# Reading substitutions in a minibinder against toxin RelE

The target was toxin RelE from Bacilli.

Target sequence: MKKYNFDVYEKENGEAPFLEYLDSLDVKSRAKILRAITIVEDFGVHSPPGYIDHLDDGIYELRVKFSSNIFRCLYFHFSNNKYIITHGFTKKTQKTPSREITKSKEYRKDYLERKGDKDEK

Starting binder sequence: MHELELSDYLPLFRIYDAQMNAHHAVVKEHGGRFSPETVKEVEDIIDGIFEEMLRQLAEIKRAEREQ

Backbone model:
């Protein structure tokens, strides 16, 4: 059984920042991110070192290093084994910019205000 | 707005992952006796299948939205 069940944040207008990010990537980068998602879903907190990290106040990062880039997917825990990916971005540096953490928190607030009551099976 | 959902990406990725793993397993089983050119050509084909399946699924979903 999966340790994490990832879902994707959608803005009120139906746009999904993470899906737009995936669509912007070349095939190999996209595949590496999707593979990392499946690994973290299977292993959760026991994922291999370097895949996940806590950034701040319940905002977590899934990291994928590939071809001198670091692909980062920010997410938060919603309930039970459900985790919500807010968005993704690419940086070469090790440190996640504070603006991305702030953006993830803003998306989390929006998610919890609109879709928290509608999160059903 | 977005045409593909994460639930669309993951099954197609699983096909890609299985194909690539099987390819590399066959190459490893034979001690790397396949030419490097052949190994890369098969990898490129597997990459292309994934891209094409994503492209076609996006077109299908776009066509559904237009109806």
């Amino acid at each position: 059984m999966k340790k994490y069940n990832f879902d994707v944040y959608e803005k009120e207008n139906g746009e999904a920042p993470f899906l737009e990010y995936l669509d912007s990537l070349d095939v190999k980068s996209r595949a590496k991110i999707l593979r990392a998602i499946t690994i973290v879903e299977d292993f959760g907190v026991h994922s291999p070192p370097g895949y996940i990290d806590h950034l701040d106040d319940g905002i977590y990062e899934l990291r994928v290093k590939f071809s001198s880039n670091i692909f980062r997917c920010l997410y938060f825990h919603f309930s039970n084994n459900k985790y919500i990916i807010t968005h993704g971005f690419t940086k070469k540096t090790q440190k996640t910019p504070s603006r991305e953490i702030t953006k993830s928190k803003e998306y989390r607030k929006d998610y919890l205000e609109r879709k928290g009551d509608k999160d059903e099976k | 707005m977005h045409e593909l959902e994460l639930s669309d990406y993951l099954p197609l990725f699983r096909i890609y992952d299985a194909q690539m793993n099987a390819h590399h397993a066959v190459v490893k089983e034979h001690g790397g006796r396949f030419s490097p050119e052949t190994v890369k050509e098969v990898e490129d084909i597997i990459d292309g299948i994934f891209e094409e399946m994503l492209r076609q699924l996006a077109e299908i979903k776009r066509a559904e939205r237009e109806q």

All structures and binding outcomes described here were predicted by computation, and none was measured.

## 1. F13I and D47T

Together, F13I and D47T left predicted binding about the same, so the starting design was retained. In the binder's first helix, Phe13 had rested against the target's Ala31, Leu34, Arg35 and Thr38, and the smaller isoleucine reached all but Thr38. In the second helix, Thr47 preserved Asp47's contact with target Val27 but, being neutral, gave up the salt bridge to Lys28. Binder Asp17 also gained packing against target Arg35, while binder His2 lost its hydrogen bond to the target's Gly14 backbone. None of the lost contacts appeared essential.

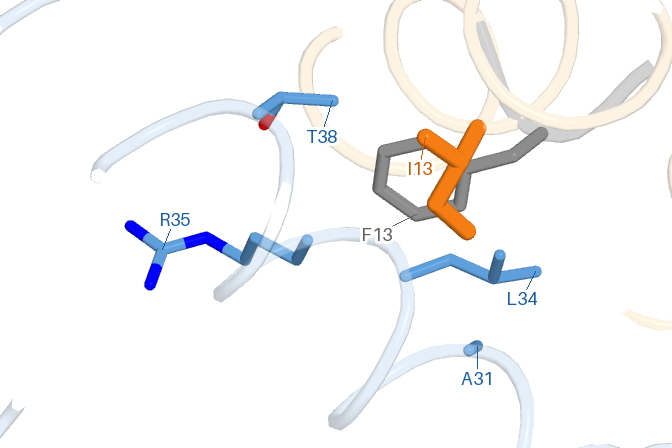
F13I is shown with the old side chain in gray, the new one in orange, and target Ala31, Leu34, Arg35 and Thr38 in blue. In every panel, a dashed line is a polar contact in that particular model; only those that persist from model to model count as bonds in the text.

## 2. L6R and D47E

The variant carrying L6R and D47E was a far poorer predicted binder than the starting design. It could not be placed reliably on the target, leaving only the old contacts to reason from. Binder Leu6, in the first helix, had touched target Val8. Burying a charge against a hydrophobic surface is costly, so arginine there was a likelier cause than the charge-preserving D47E, although neither was tested alone.

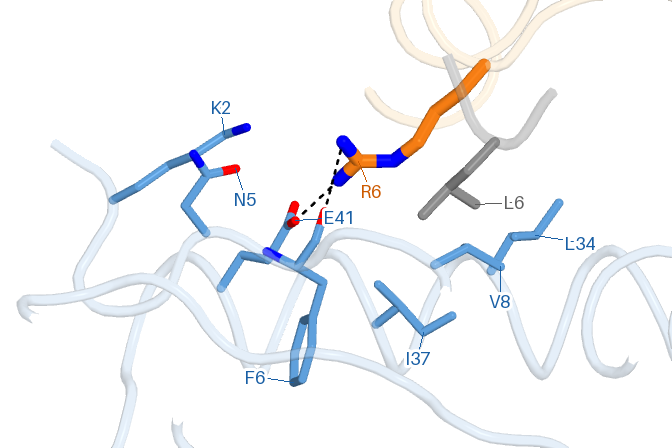
L6R is shown among target residues including Phe6, Val8, Leu34 and Ile37.

## 3. E5Q, D17N, N21Y and F50Y

Combining E5Q, D17N, N21Y and F50Y was predicted to weaken binding, and the starting design stayed. No dependable bound structure emerged. E5Q removed a negative charge near target Glu10, plausibly a benefit, but D17N removed the charge that had paired with target Arg35. N21Y added bulk at the fringe of that arginine, and F50Y put a polar hydroxyl on a ring that had leaned on target Val27. These effects could not be separated.

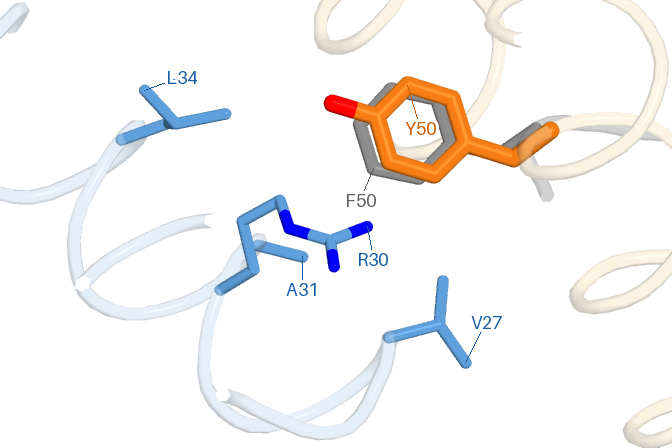
F50Y is shown beside target Val27, Arg30, Ala31 and Leu34.

## 4. D17E

On its own, D17E made little difference to predicted binding and was not adopted. At this first-helix position, both aspartate and the longer glutamate formed a salt bridge with target Arg35. Extra reach apparently offered little when the shorter side chain already met its partner.

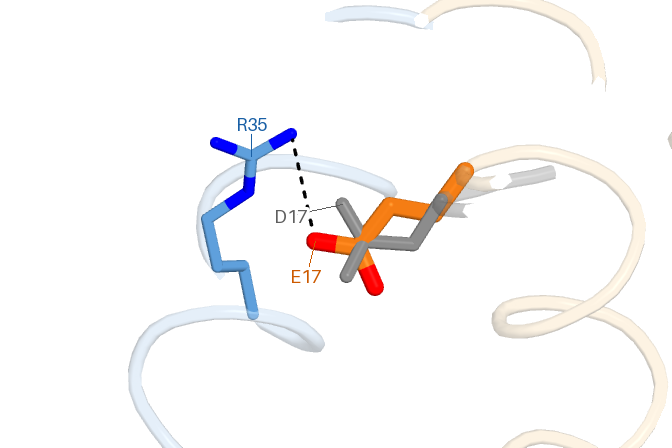
D17E is shown next to target Arg35.

## 5. H2Y, L6H, L10H and L54E

Predicted binding was much weaker with H2Y, L6H, L10H and L54E, and the variant, whose placement was uncertain, was dropped. In the binder's opening loop, His2 had hydrogen-bonded to the target's Gly14 backbone and touched Glu15, Ala16 and Leu19. Binder Leu6 and Leu10 had met target Val8 and Leu34, respectively, while binder Leu54 only grazed target Arg30. Polar histidines probably suited the hydrophobic patch poorly, though the other substitutions may have contributed.

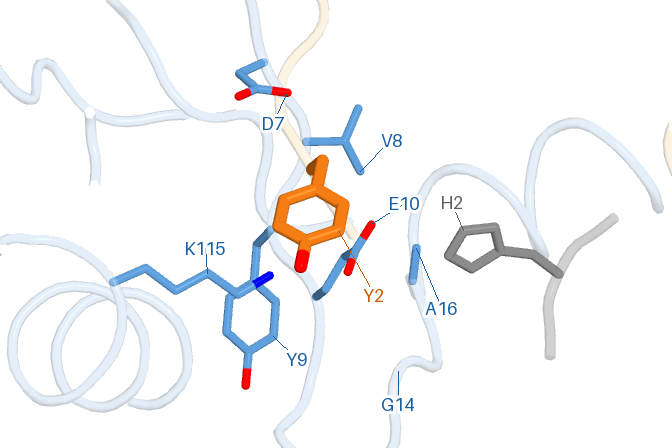
H2Y is shown near target Glu10, Gly14 and Ala16, with the variant superimposed on the earlier design's pose.

## 6. L4A, L6V, F50V and E51K

The set L4A, L6V, F50V and E51K was predicted to weaken binding greatly relative to the starting design, and gave no reliable complex. The first three substitutions shortened hydrophobic side chains that had brushed target Leu19 or packed against target Val8 and Val27. E51K reversed the charge of a second-helix residue that had formed a salt bridge with target Arg30. Lost packing and charge repulsion were both reasonable explanations.

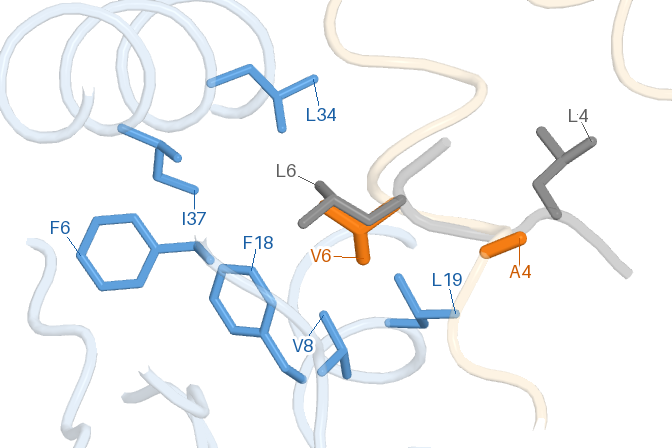
L6V and L4A are shown with target residues including Phe6, Val8, Leu19 and Ile37.

## 7. L6A and L10F

Pairing L6A with L10F produced a poorer predicted binder, so the starting design remained the best design so far. The new contacts could not be assigned with confidence. Alanine removed most of the side chain that had met target Val8, while phenylalanine put a rigid ring where leucine had met target Leu34. Both replacements were nonpolar, suggesting that shape mattered here as well as hydrophobicity.

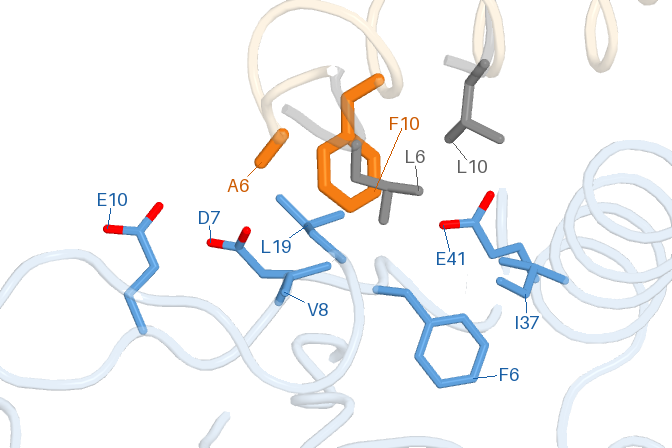
L6A and L10F are shown with target residues including Phe6, Val8, Ile37 and Glu41.

## 8. M1P and G48S

With M1P and G48S, predicted binding was essentially unchanged, and neither was kept. Binder Met1 had made no consistent contact, and proline only skimmed target Glu15. Position 48, in the binder's second helix, had no lasting contact as either glycine or serine. Both sites probably lay too far to the margins to matter much.

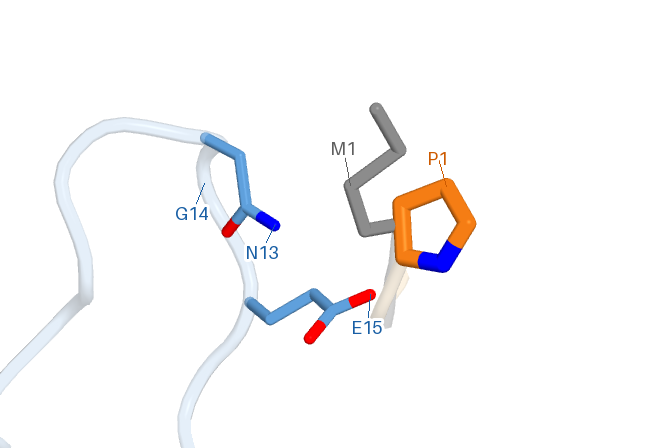
M1P is shown alongside target Asn13, Gly14 and Glu15.

## 9. M1T, L4M, Y16W and E51L

Predicted binding was weaker than that of the starting design after M1T, L4M, Y16W and E51L, and the bound arrangement was uncertain. Binder Met1 and Leu4 had made little contact, which directed suspicion toward the other sites. Tryptophan may have fitted poorly where binder Tyr16 had lain against target Ala31, and leucine could not replace binder Glu51's salt bridge to target Arg30.

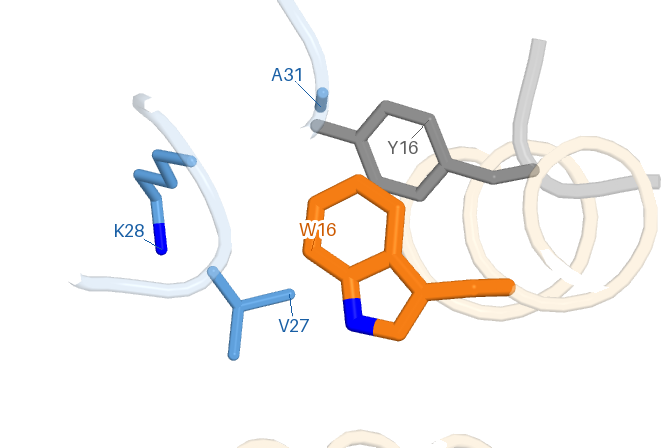
Y16W is shown with target Val27, Lys28 and Ala31.

## 10. F13N

The single substitution F13N was predicted to strengthen binding greatly, and this variant became the best design so far. Binder Asn13 kept phenylalanine's packing against target Ala31 and Leu34, gave up that against Arg35 and Thr38, and formed a hydrogen bond to the Ala31 backbone. Binder Tyr16 also gained contact with target Val27.

The improvement came even though binder His2 lost its hydrogen bond to target Gly14 and binder Asp17 lost its salt bridge to target Arg35. A compact amide may have seated the helix more precisely through a directional bond that neither phenylalanine nor isoleucine could offer.

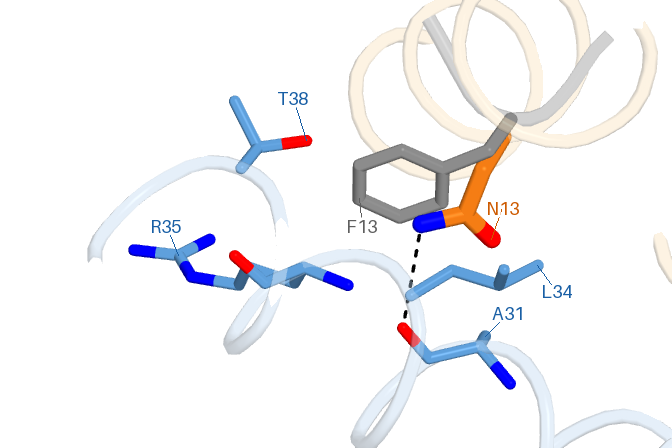
F13N is shown against target Ala31, Leu34, Arg35 and Thr38.

## 11. H2N and N13Y

Introducing H2N and N13Y made predicted binding much weaker than in the F13N design, which was retained. Binder Asn2 still touched target Leu19 and added a hydrogen bond to the target's Ala16 backbone. Binder Tyr13 recovered the broad packing seen with phenylalanine but lost the bond to target Ala31, and binder Tyr16 lost contact with target Val27. This reversal of the previous gains pointed to N13Y, although H2N could not be excluded.

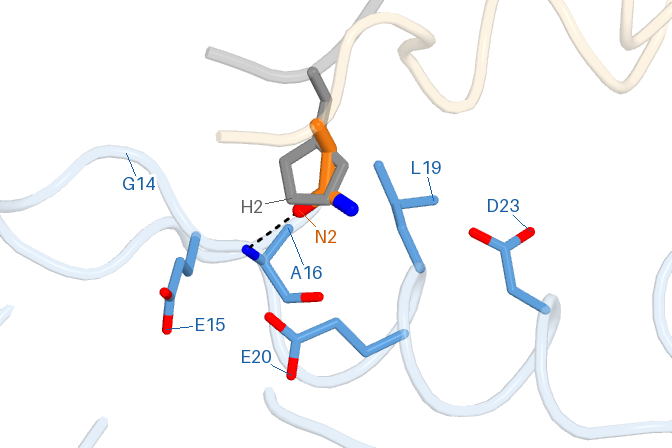
H2N is shown near target residues including Gly14, Ala16, Leu19 and Asp23.

## 12. H2L, Y9E, Y16D and L54Y

H2L, Y9E, Y16D and L54Y together gave a far poorer predicted binder, which had no trustworthy placement and was discarded. In the first helix, binder Tyr9 had hydrogen-bonded to target Asp23 and packed against Arg30 and Leu34, while binder Tyr16 had covered target Val27 and Ala31. Exchanging these rings for acids probably sacrificed packing and brought a repelling charge toward Asp23. Any effect of H2L near target Leu19, or L54Y near Arg30, remained unresolved.

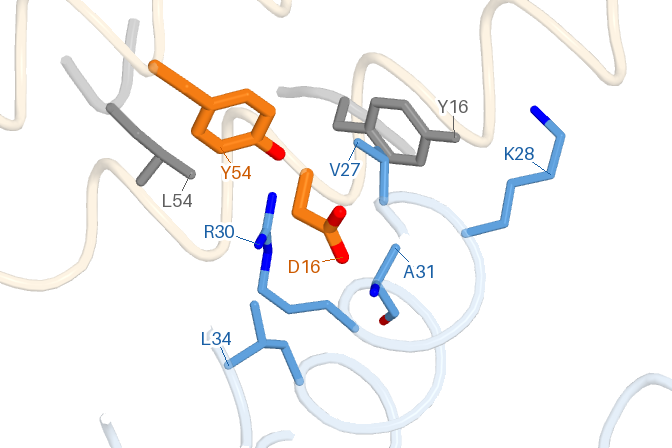
Y16D and L54Y are shown with target Val27, Lys28, Arg30, Ala31 and Leu34, with the variant overlaid on the earlier design's pose.

## 13. H23F and E51D

With H23F and E51D, predicted binding was much stronger, and both joined F13N in the best design so far. Binder position 23, in the first helix, made no persistent target contact before or after. The shorter binder Asp51 kept the salt bridge to target Arg30 but no longer packed against Val27.

Elsewhere, binder Phe50 reached target Leu34, the backbones of binder His2 and target Gly14 formed a hydrogen bond, and binder Leu10 lost contact with target Ile37. The shorter acid may have let the second helix settle more favorably, but the contacts did not fully explain so large a gain, and neither substitution was isolated.

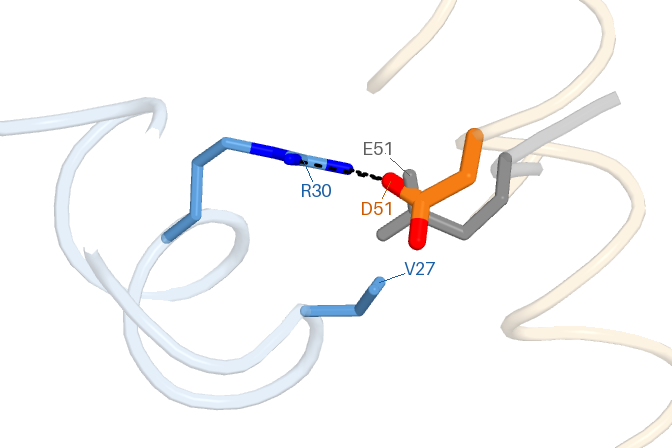
E51D is shown beside target Val27 and Arg30.

## 14. L6S, N13H, E43K and L54F

The combination L6S, N13H, E43K and L54F was predicted to weaken binding sharply and was not carried forward. Its bound geometry was unresolved. Binder Leu6 had nestled against target Phe6, Val8 and Ile37, a patch that small, polar serine would cover poorly. Histidine may also have been unable to reproduce binder Asn13's bond to target Ala31. Binder Glu43 and Leu54 had only glancing contacts with target Lys28 and Arg30, respectively, though E43K could have added repulsion.

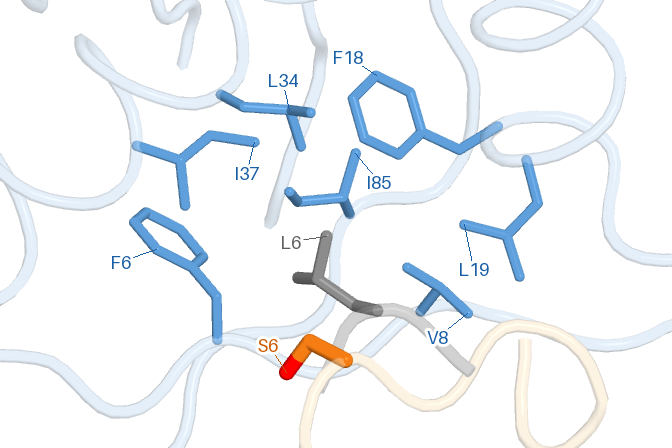
L6S is shown among target residues including Phe6, Val8 and Ile37, with the variant placed in the earlier design's pose.

## 15. Y9K

Y9K alone made predicted binding far weaker, so the binder kept Tyr9. Lysine still touched target Leu19 and Leu34 and replaced the hydrogen bond to Asp23 with a salt bridge, but it lost the packing against Arg30. Binder His2 lost its hydrogen bonds to target Gly14 and Asp23, binder Tyr16 lost contact with target Val27, and binder Glu5 approached the like-charged target Glu10.

New packing of binder Asp47 against target Lys28, and binder Asp51 against target Val27, did not compensate. The tyrosine ring probably helped position the surrounding interface in a way that flexible lysine could not, even with a salt bridge.

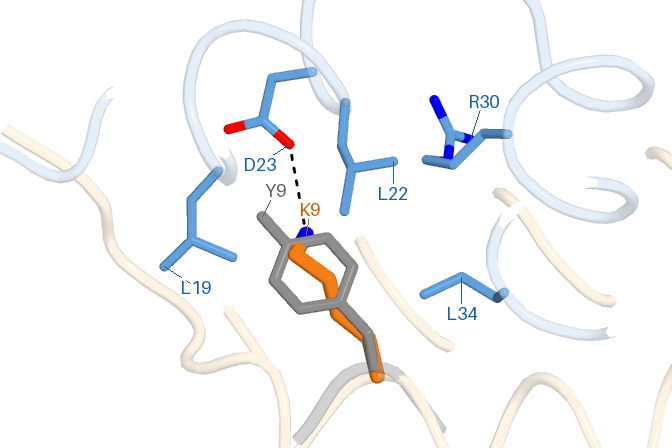
Y9K is shown with target Leu19, Leu22, Asp23, Arg30 and Leu34.

## 16. E5K, P11A, D17E and V42I

The variant with E5K, P11A, D17E and V42I was a better predicted binder and became the best design so far. Binder Asp17 had by then been only just reaching target Ala31 and Arg35, whereas Glu17 packed against Arg35 and restored the salt bridge. The extra length that made no difference in variant 4 may have become useful once that bridge was gone.

Binder Tyr9 and Leu10 also gained packing against target Leu22 and Ile37, respectively. Binder Lys5, like Glu5, only brushed target Leu19, and binder positions 11 and 42 remained without steady contacts. Still, replacing proline with alanine could have stabilized the first helix, so the credit belonged to the set.

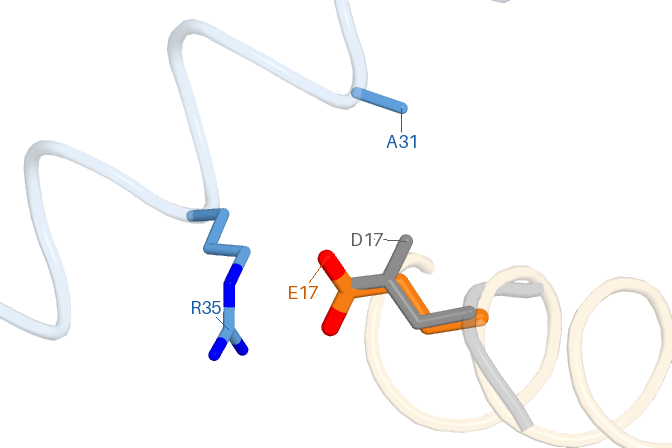
D17E is shown with target Ala31 and Arg35.

## 17. E43D and D47N

E43D and D47N left predicted binding roughly level with the best design so far and were not adopted. Either acid at binder position 43 merely grazed target Lys28. Binder Asn47 kept the contact with target Val27 but lost the salt bridge to Lys28, while packing against target Arg30 passed from binder Tyr9 to Phe50. As in variant 1, the Lys28 bridge seemed dispensable.

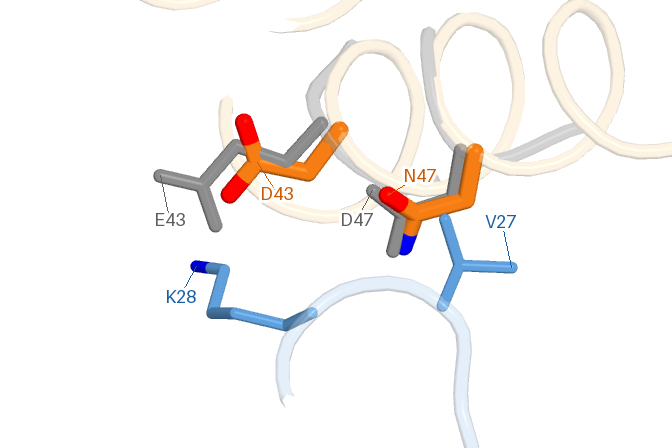
D47N and E43D are shown near target Val27 and Lys28.

## The final design and what the predictions favor

The best design overall was variant 16, a far better predicted binder than the starting design, with a confidently modelled interface. It carried E5K, P11A, F13N, D17E, H23F, V42I and E51D.

Final binder sequence: MHELKLSDYLALNRIYEAQMNAFHAVVKEHGGRFSPETVKEIEDIIDGIFDEMLRQLAEIKRAEREQ

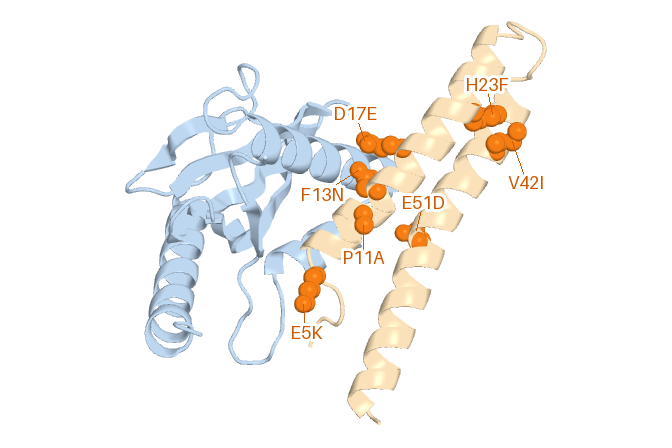
The whole final complex is shown with the target in pale blue, the binder in pale orange, and side chains that differ from the start as orange spheres.

The predictions favored a well-fitted hydrophobic face on the binder: Leu6 against target Phe6 and Val8, Leu10 against target Leu34 and Ile37, Tyr16 against target Val27 and Ala31, and Phe50 against target Val27 and Leu34. These binder positions were only changed in combinations, so their individual importance was inferred.

The clearest preferences came from single substitutions. Binder position 13 favored a compact asparagine bonded to the target's Ala31 backbone, and position 9 favored tyrosine over lysine, combining ring packing with a hydrogen bond to target Asp23. Around these, binder Glu17 and Asp51 supplied acids for target Arg35 and Arg30, and binder His2 hydrogen-bonded to target Gly14 and Asp23. Binder position 47 tolerated neutral polar side chains.

The binder changes to avoid, judging from the variants with weaker predicted binding, were charged, polar or smaller residues at position 6, charges in place of Tyr9 or Tyr16, rings at position 13, and loss of the negative charge at position 51.